Notes on a helical minibinder for a PhiE125 gp8 family phage protein

The target, a PhiE125 gp8 family phage protein from Alphaproteobacteria (possibly a single domain): MIRTVLATGDLAPALAELKHWLGITRPADDAQLTGLIGAAMEACERFTGLSPIASTIEEVMEASHEWTRLASRPIARLTKIERLADDGTRTALGEEDYDLHLAGDGSAQLRLRSGPYLSRVVVTLEVGLAPDWPGLPDGLRHGILRFAAFLHREGEAAGGEPPAAIAALWRPWRVLRLA

The starting binder, 72 residues long: SKSEEQRAVYQAIFDEKLAKAEEYIEQGKPENEIEYYLRHGERQLKSPGMFTKKQVEARKKRIAEIRKKLAQ

In silico complex, binder last:
Amino acid sequence: MIRTVLATGDLAPALAELKHWLGITRPADDAQLTGLIGAAMEACERFTGLSPIASTIEEVMEASHEWTRLASRPIARLTKIERLADDGTRTALGEEDYDLHLAGDGSAQLRLRSGPYLSRVVVTLEVGLAPDWPGLPDGLRHGILRFAAFLHREGEAAGGEPPAAIAALWRPWRVLRLA
Amino acid sequence: SKSEEQRAVYQAIFDEKLAKAEEYIEQGKPENEIEYYLRHGERQLKSPGMFTKKQVEARKKRIAEIRKKLAQ
């Protein structure tokens, strides 16, 4: 299964907050700082299992008549599903062609109804815990900013887990992940 | 079913969604952004074993109260 982020919500508010915390006013640093926020958001997503802010996601998976769990969480809605032919041609499927179950933990399951053999499908999803950056729960927002600031101060990519203080801010949100 | 600690945190996550919805109302945010939280909250209430029937009913009432504010 292949997962691709097509679009993510505006990070300008997060960049402004990070610059304020670091005492940085120059726009020349914007690309670097935005990259650090992106890295911190990825770390938060890995730790919690949740996409923090609204994003458009594409998932490519094998077609199945059995319930198959989608990889992204939390899913707001499925916007499109397409048959993917071996030559890369995409053909839209209608609502009559599949069943979708959105669970309370933000996960979703998909199954195709009876019909001709399909090898793969592409599912386009809207995902995200919050509609935008300012809407993130305080612990998630604070932890992402703290980790971005940590990465900036240390000048290196930590290959491991986030610092304990940051993990503590994110840990309550892990309750939505199954063990 | 889930441990009591896991259920308490899961319920707190729901309560945070409603707090954000109310915060957005105070800030004058568009209805669709406020409804983003309410719809995710409603879905969360369907999780088996995470809420008692009484807890679900109380939270549905809170959602209805928030939606009433949006209509005004």

The site combined a hydrophobic helical patch on the target (P172, W173, V175, L176), a stretch rich in proline and glycine from G128 to D138, and a neighbouring surface around P74 to A76 and L102 to G104. The binder's first helix ran from the hydrophobic patch toward target D132, while its second helix reached from target P131 to G104. All structures and outcomes here were predicted by computation, and none was checked by experiment. Each candidate was made from, and compared with, the best design up to that point, called the parent sequence.

The first candidate, K2E+S47D, pushed predicted binding downward. Both binder positions lay in loops: K2 had no lasting contact with the target, and S47 only grazed target G104 and D105. The candidate had no reliable bound arrangement from which to read new contacts. An aspartate near target D105 could have been repelled, but both changes made the binder more negative and neither was tested alone. The parent sequence was kept.

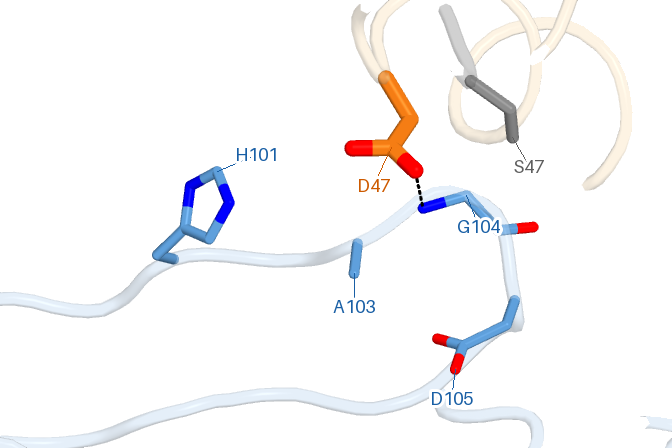
Binder change S47D near target H101, A103, G104 and D105, with the old side chain in gray, the new one in orange and target residues in blue. Each close-up shows one of several predicted models, with close polar atoms joined by dashes; the description keeps to bonds found in a majority of the models.

Next came Y36V+G41R, in the second helix. Predicted outcome: loss of affinity. Binder Y36 had rested against target G128, A130 and P131 and hydrogen-bonded to the G128 backbone, whereas G41 had made no regular contact. The candidate could not be placed on the target with confidence. Valine has neither the reach nor the polar group of tyrosine, a plausible cause, though the bulky new arginine may also have interfered. Both changes were dropped.

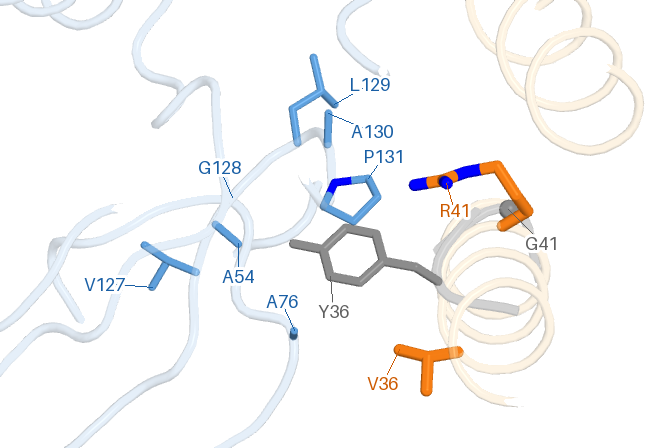
Y36V+G41R laid onto the parent's pose, near target A54, A76 and V127 to P131.

For V9L+Q44R, the modelled consequence for complex formation was a loss. Binder V9, in the first helix, had sat against target P172 and V175, and Q44, in the second, had only brushed target G104. No dependable complex emerged. Leucine might have crowded a spot that fitted valine, or arginine might have been a poor neighbour for this largely nonpolar surface. The pair could not separate these possibilities and was set aside.

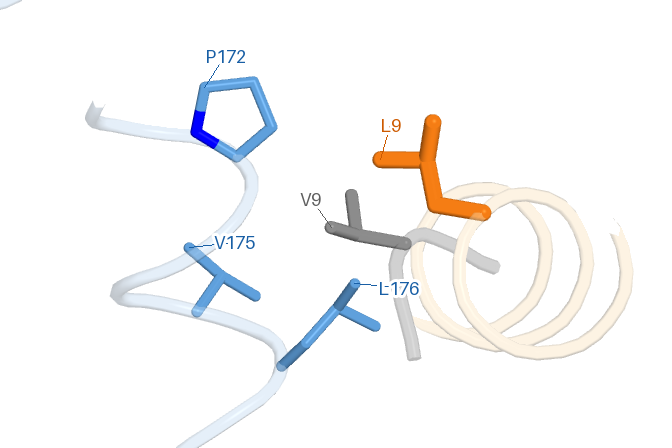
Binder change V9L beside target P172, V175 and L176.

Basically, Y36W pushed predicted binding far upward. The tryptophan kept the tyrosine's contacts with target G128, A130 and P131, along with the hydrogen bond to the G128 backbone, and extended to target A54, A76 and V127. Small residues such as alanine and glycine leave room for a broad, flat ring, and the indole probably filled that space more completely while its NH served as a hydrogen bond donor. Binder R43 lost its packing against target G104, evidently an affordable price. This candidate became the parent sequence.

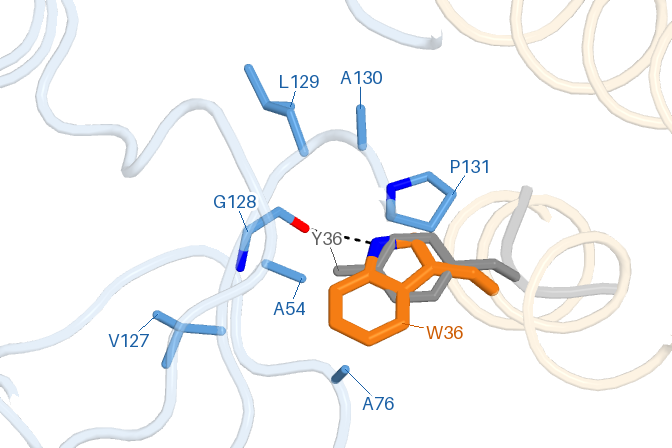
Binder change Y36W among target A54, A76 and V127 to P131.

The following candidate was K20F, in the first helix. Predicted outcome: a large loss of affinity. Binder K20 had formed a salt bridge with target D138 in the starting design, although in the current parent it made only glancing contact with target P134, G135, L136 and D138. With phenylalanine, the binding mode became uncertain. A rigid, uncharged ring may have been ill suited to exposed backbone and a nearby carboxylate, but such light contacts did not fully explain the size of the drop. K20 stayed.

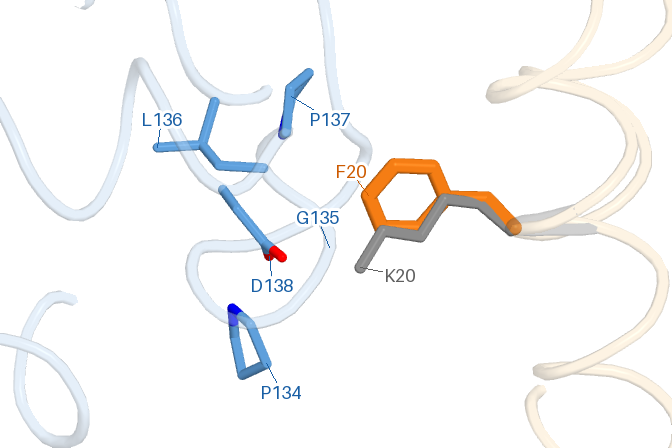
Binder change K20F laid onto the parent's pose, beside target P134 to D138.

E33V made essentially no difference to computed complex formation. Binder E33, in the second helix, had leaned on target P131 with its negative charge close to target D132. Valine removed that like-charge pairing and still touched P131, while binder Y24 lost its packing against target G135. Either the repulsion had cost little or its relief was offset. The parent sequence was unchanged.

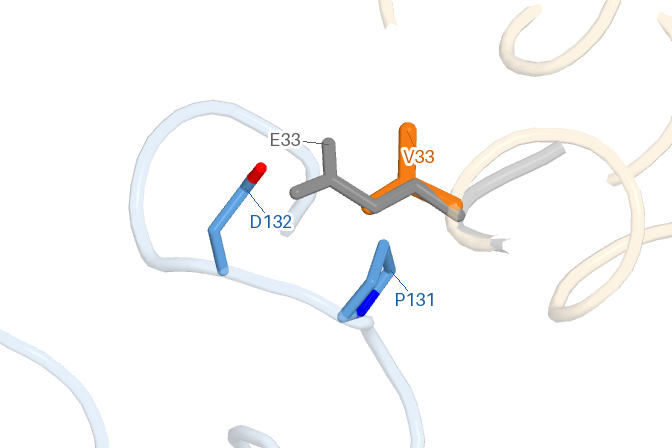
Binder change E33V next to target P131 and D132.

Y10I moved predicted binding downward. From the first helix, binder Y10 had spanned two parts of the site, lying against target V175, L176 and A179 while hydrogen-bonding to the backbone of target G104. Isoleucine retained only the L176 contact. Hydrophobic character alone was apparently insufficient here, and the length of the ring and its hydroxyl probably mattered. The tyrosine was retained.

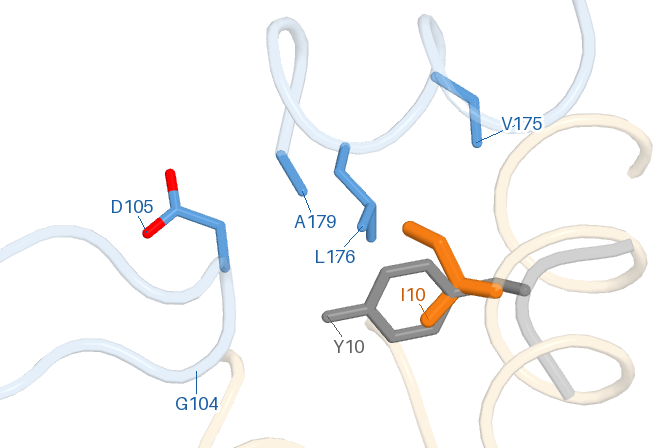
Binder change Y10I between target G104 and D105 and target V175, L176 and A179.

Then came S47Q. Predicted outcome: no real change in affinity. The serine in this binder loop had been at the fringe of target G104, D105 and A179. Glutamine reached far enough to hydrogen-bond to the G104 backbone and to pack against A179. The added contacts brought no evident benefit, perhaps because fixing a flexible, solvent-exposed side chain costs about as much as it returns. The change was not adopted.

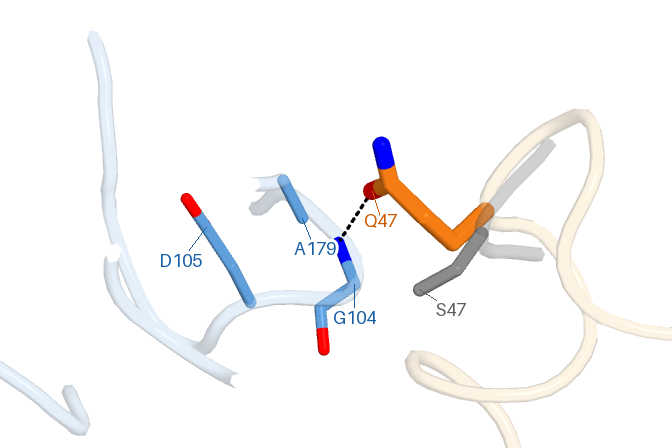
Binder change S47Q near target G104, D105 and A179.

The consequence of Y10H+Y24S for modelled complex formation was a large loss. Both tyrosines belonged to the binder's first helix. Y10 had linked target G104 to the hydrophobic patch, and Y24 had packed against target D132 and G135, hydrogen-bonding to D132 and to the G135 backbone. The candidate yielded no trustworthy docking. Shortening both side chains probably loosened the helix at widely separated points, though the share of each was unknown. The parent sequence stood.

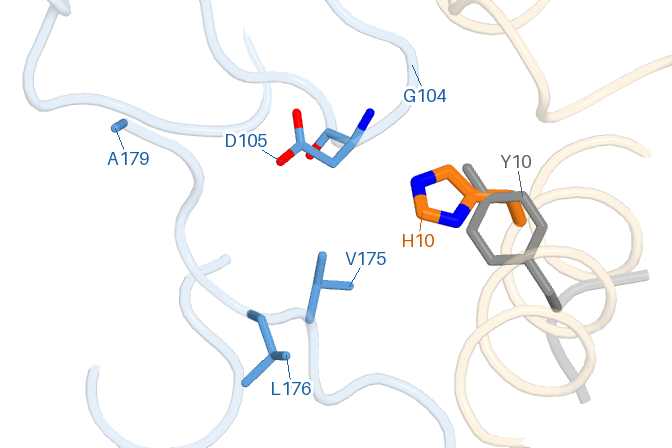
Binder change Y10H near target G104, D105, V175, L176 and A179.

In effect, Q6E left predicted binding where it was. Early in the first helix, glutamate lay against target V175 and L178 just as glutamine had, and binder K2 picked up a hydrogen bond to the backbone of target L178. The two side chains are nearly the same shape, which suggested that this contact relied on their carbon portion and tolerated a charged tip. Q6 was kept.

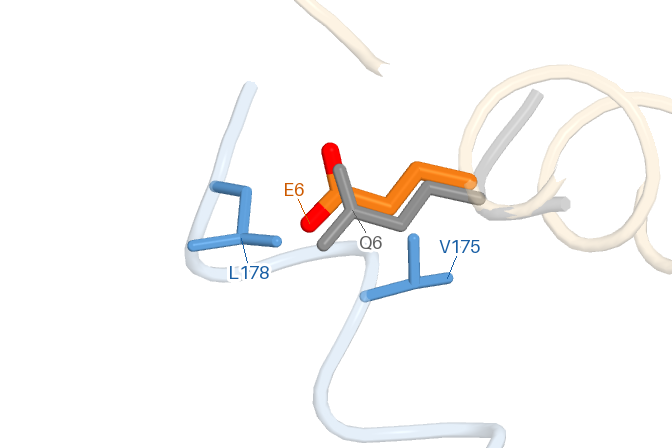
Binder change Q6E against target V175 and L178.

The next candidate carried E33K. Predicted outcome: gain of affinity. Where the binder's glutamate had placed a like charge beside target D132, lysine formed a salt bridge with it and packed against both D132 and target P131. Since valine had removed the negative charge without benefit, the gain probably came from what lysine added, whether its longer reach, its positive charge or both. The parent sequence now carried Y36W+E33K.

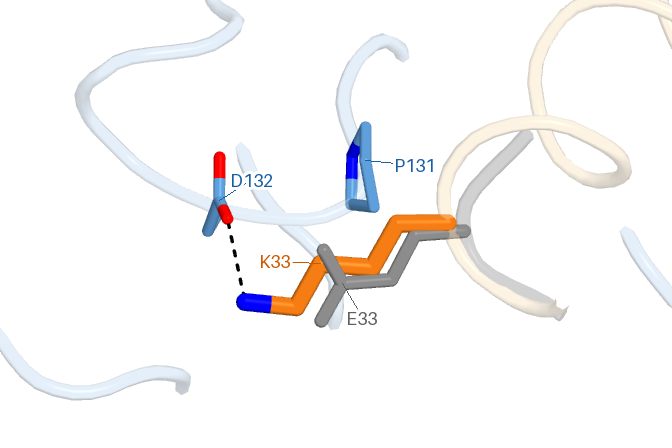
Binder change E33K next to target P131 and D132.

With Y37F, the computed effect on complex formation was negligible. Binder Y37, in the second helix, had rested on target P131 and G135 and hydrogen-bonded to the G135 backbone. Phenylalanine gave up that bond but preserved the packing, and binder M50 gained a contact with target A179. The ring seemed to matter more than the hydroxyl at this position. Y37 remained in the parent sequence.

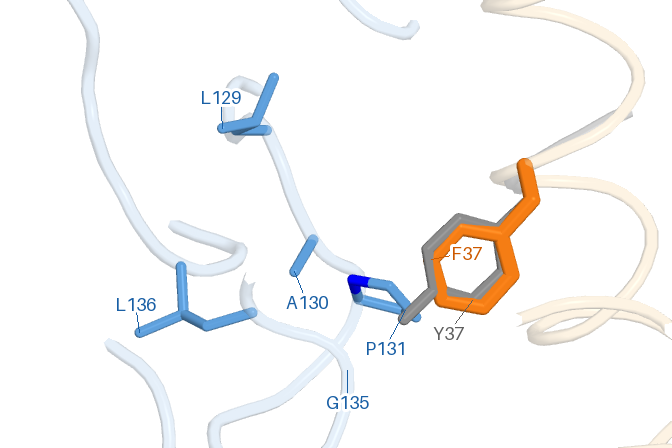
Binder change Y37F near target L129, A130, P131, G135 and L136.

K33M shifted predicted binding neither up nor down to any real extent. Methionine lost the salt bridge but still packed against target P131 and D132, and binder I13 gained a contact with target L176. The salt bridge therefore appeared dispensable. Lysine and methionine both lay along P131 and D132, whereas glutamate and valine packed only against P131, so a long, nonacidic side chain best fitted the series. K33 was retained.

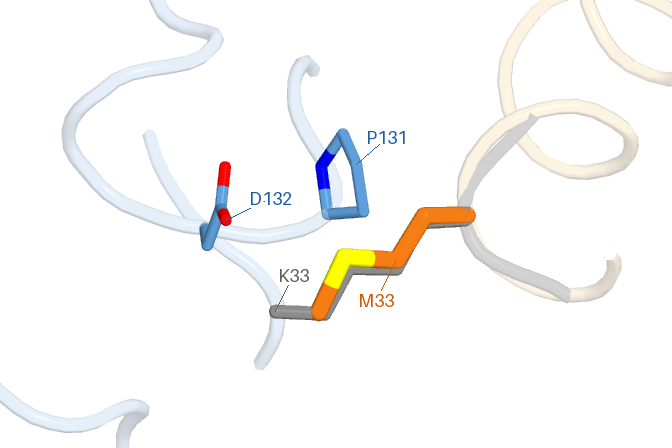
Binder change K33M next to target P131 and D132.

Another candidate combined K17M+S47A. Predicted outcome: gain of affinity. Binder K17, in the first helix, had had no persistent partner on the target, whereas methionine settled against target L129, P137 and W173, a nonpolar cluster suited to a flexible, uncharged chain. Alanine at binder position 47 stayed peripheral, as serine had been. Elsewhere, binder I13 gained packing against target L176, binder W36 against target E126, and binder H40 against target L129. The contacts pointed toward the methionine, but no single change isolated its contribution. Both changes entered the parent sequence.

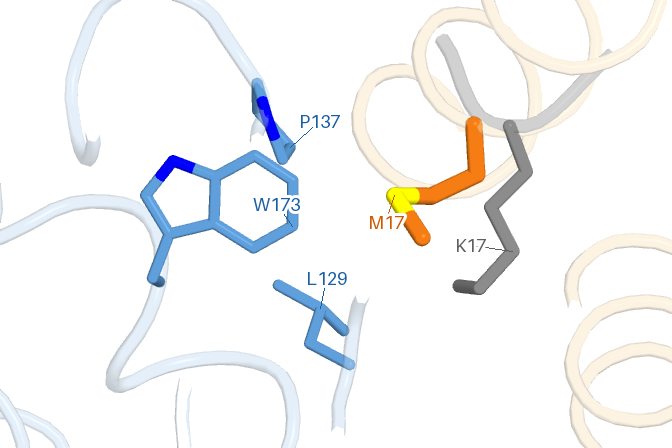
Binder change K17M among target L129, P137 and W173.

For Q6L, the modelled consequence for complex formation was no appreciable difference. Leucine touched target L178 as the glutamine had, and binder Q44 lost its contact with target L176. With glutamine, glutamate and leucine performing alike, position 6 looked like a tolerant edge where extra hydrophobicity earned little. The change was not carried forward.

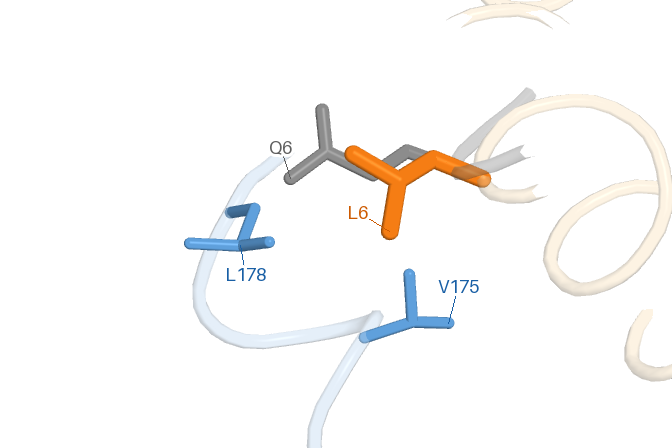
Binder change Q6L near target V175 and L178.

The best design overall carried K17M+E33K+Y36W+S47A. It was predicted to bind far better than the starting design, with a confidently modelled interface.

Its sequence: SKSEEQRAVYQAIFDEMLAKAEEYIEQGKPENKIEWYLRHGERQLKAPGMFTKKQVEARKKRIAEIRKKLAQ

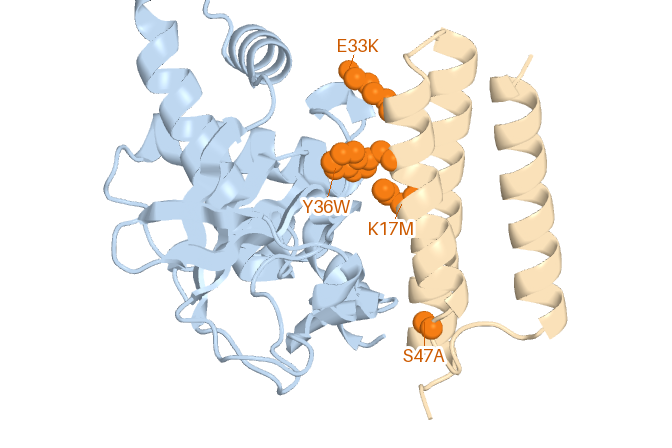
The whole final complex, with the target in pale blue, the binder in pale orange and the side chains that differ from the start as orange spheres.

Taken together, the predictions favored a binder that covered this target's small and nonpolar residues while hydrogen-bonding to its exposed backbone. The clearest preference was for tryptophan at binder position 36, over target A54, A76 and V127 to P131. They also favored tyrosine at 10 to bridge target G104 and the V175 and L176 patch, lysine at 20 near target D138, and lysine or methionine at 33 along target P131 and D132. Methionine at 17, facing target L129, P137 and W173, was favored in combination with alanine at 47. Either tyrosine or phenylalanine served at 37. Binder V9, I13, Y24, H40 and R43 completed the core of the modelled interface, though none was varied alone.

The predictions argued against a short aliphatic residue at binder position 10, phenylalanine at 20, and leaving glutamate at 33. Shrinking Y24 or the ring at 36, enlarging V9, putting arginine at 41 or 44, and adding acids at 2 and 47 all belonged to unfavorable pairs, so those cautions were less certain. Extra hydrophobicity at 6 and an extra hydrogen bond at 47 brought no predicted gain.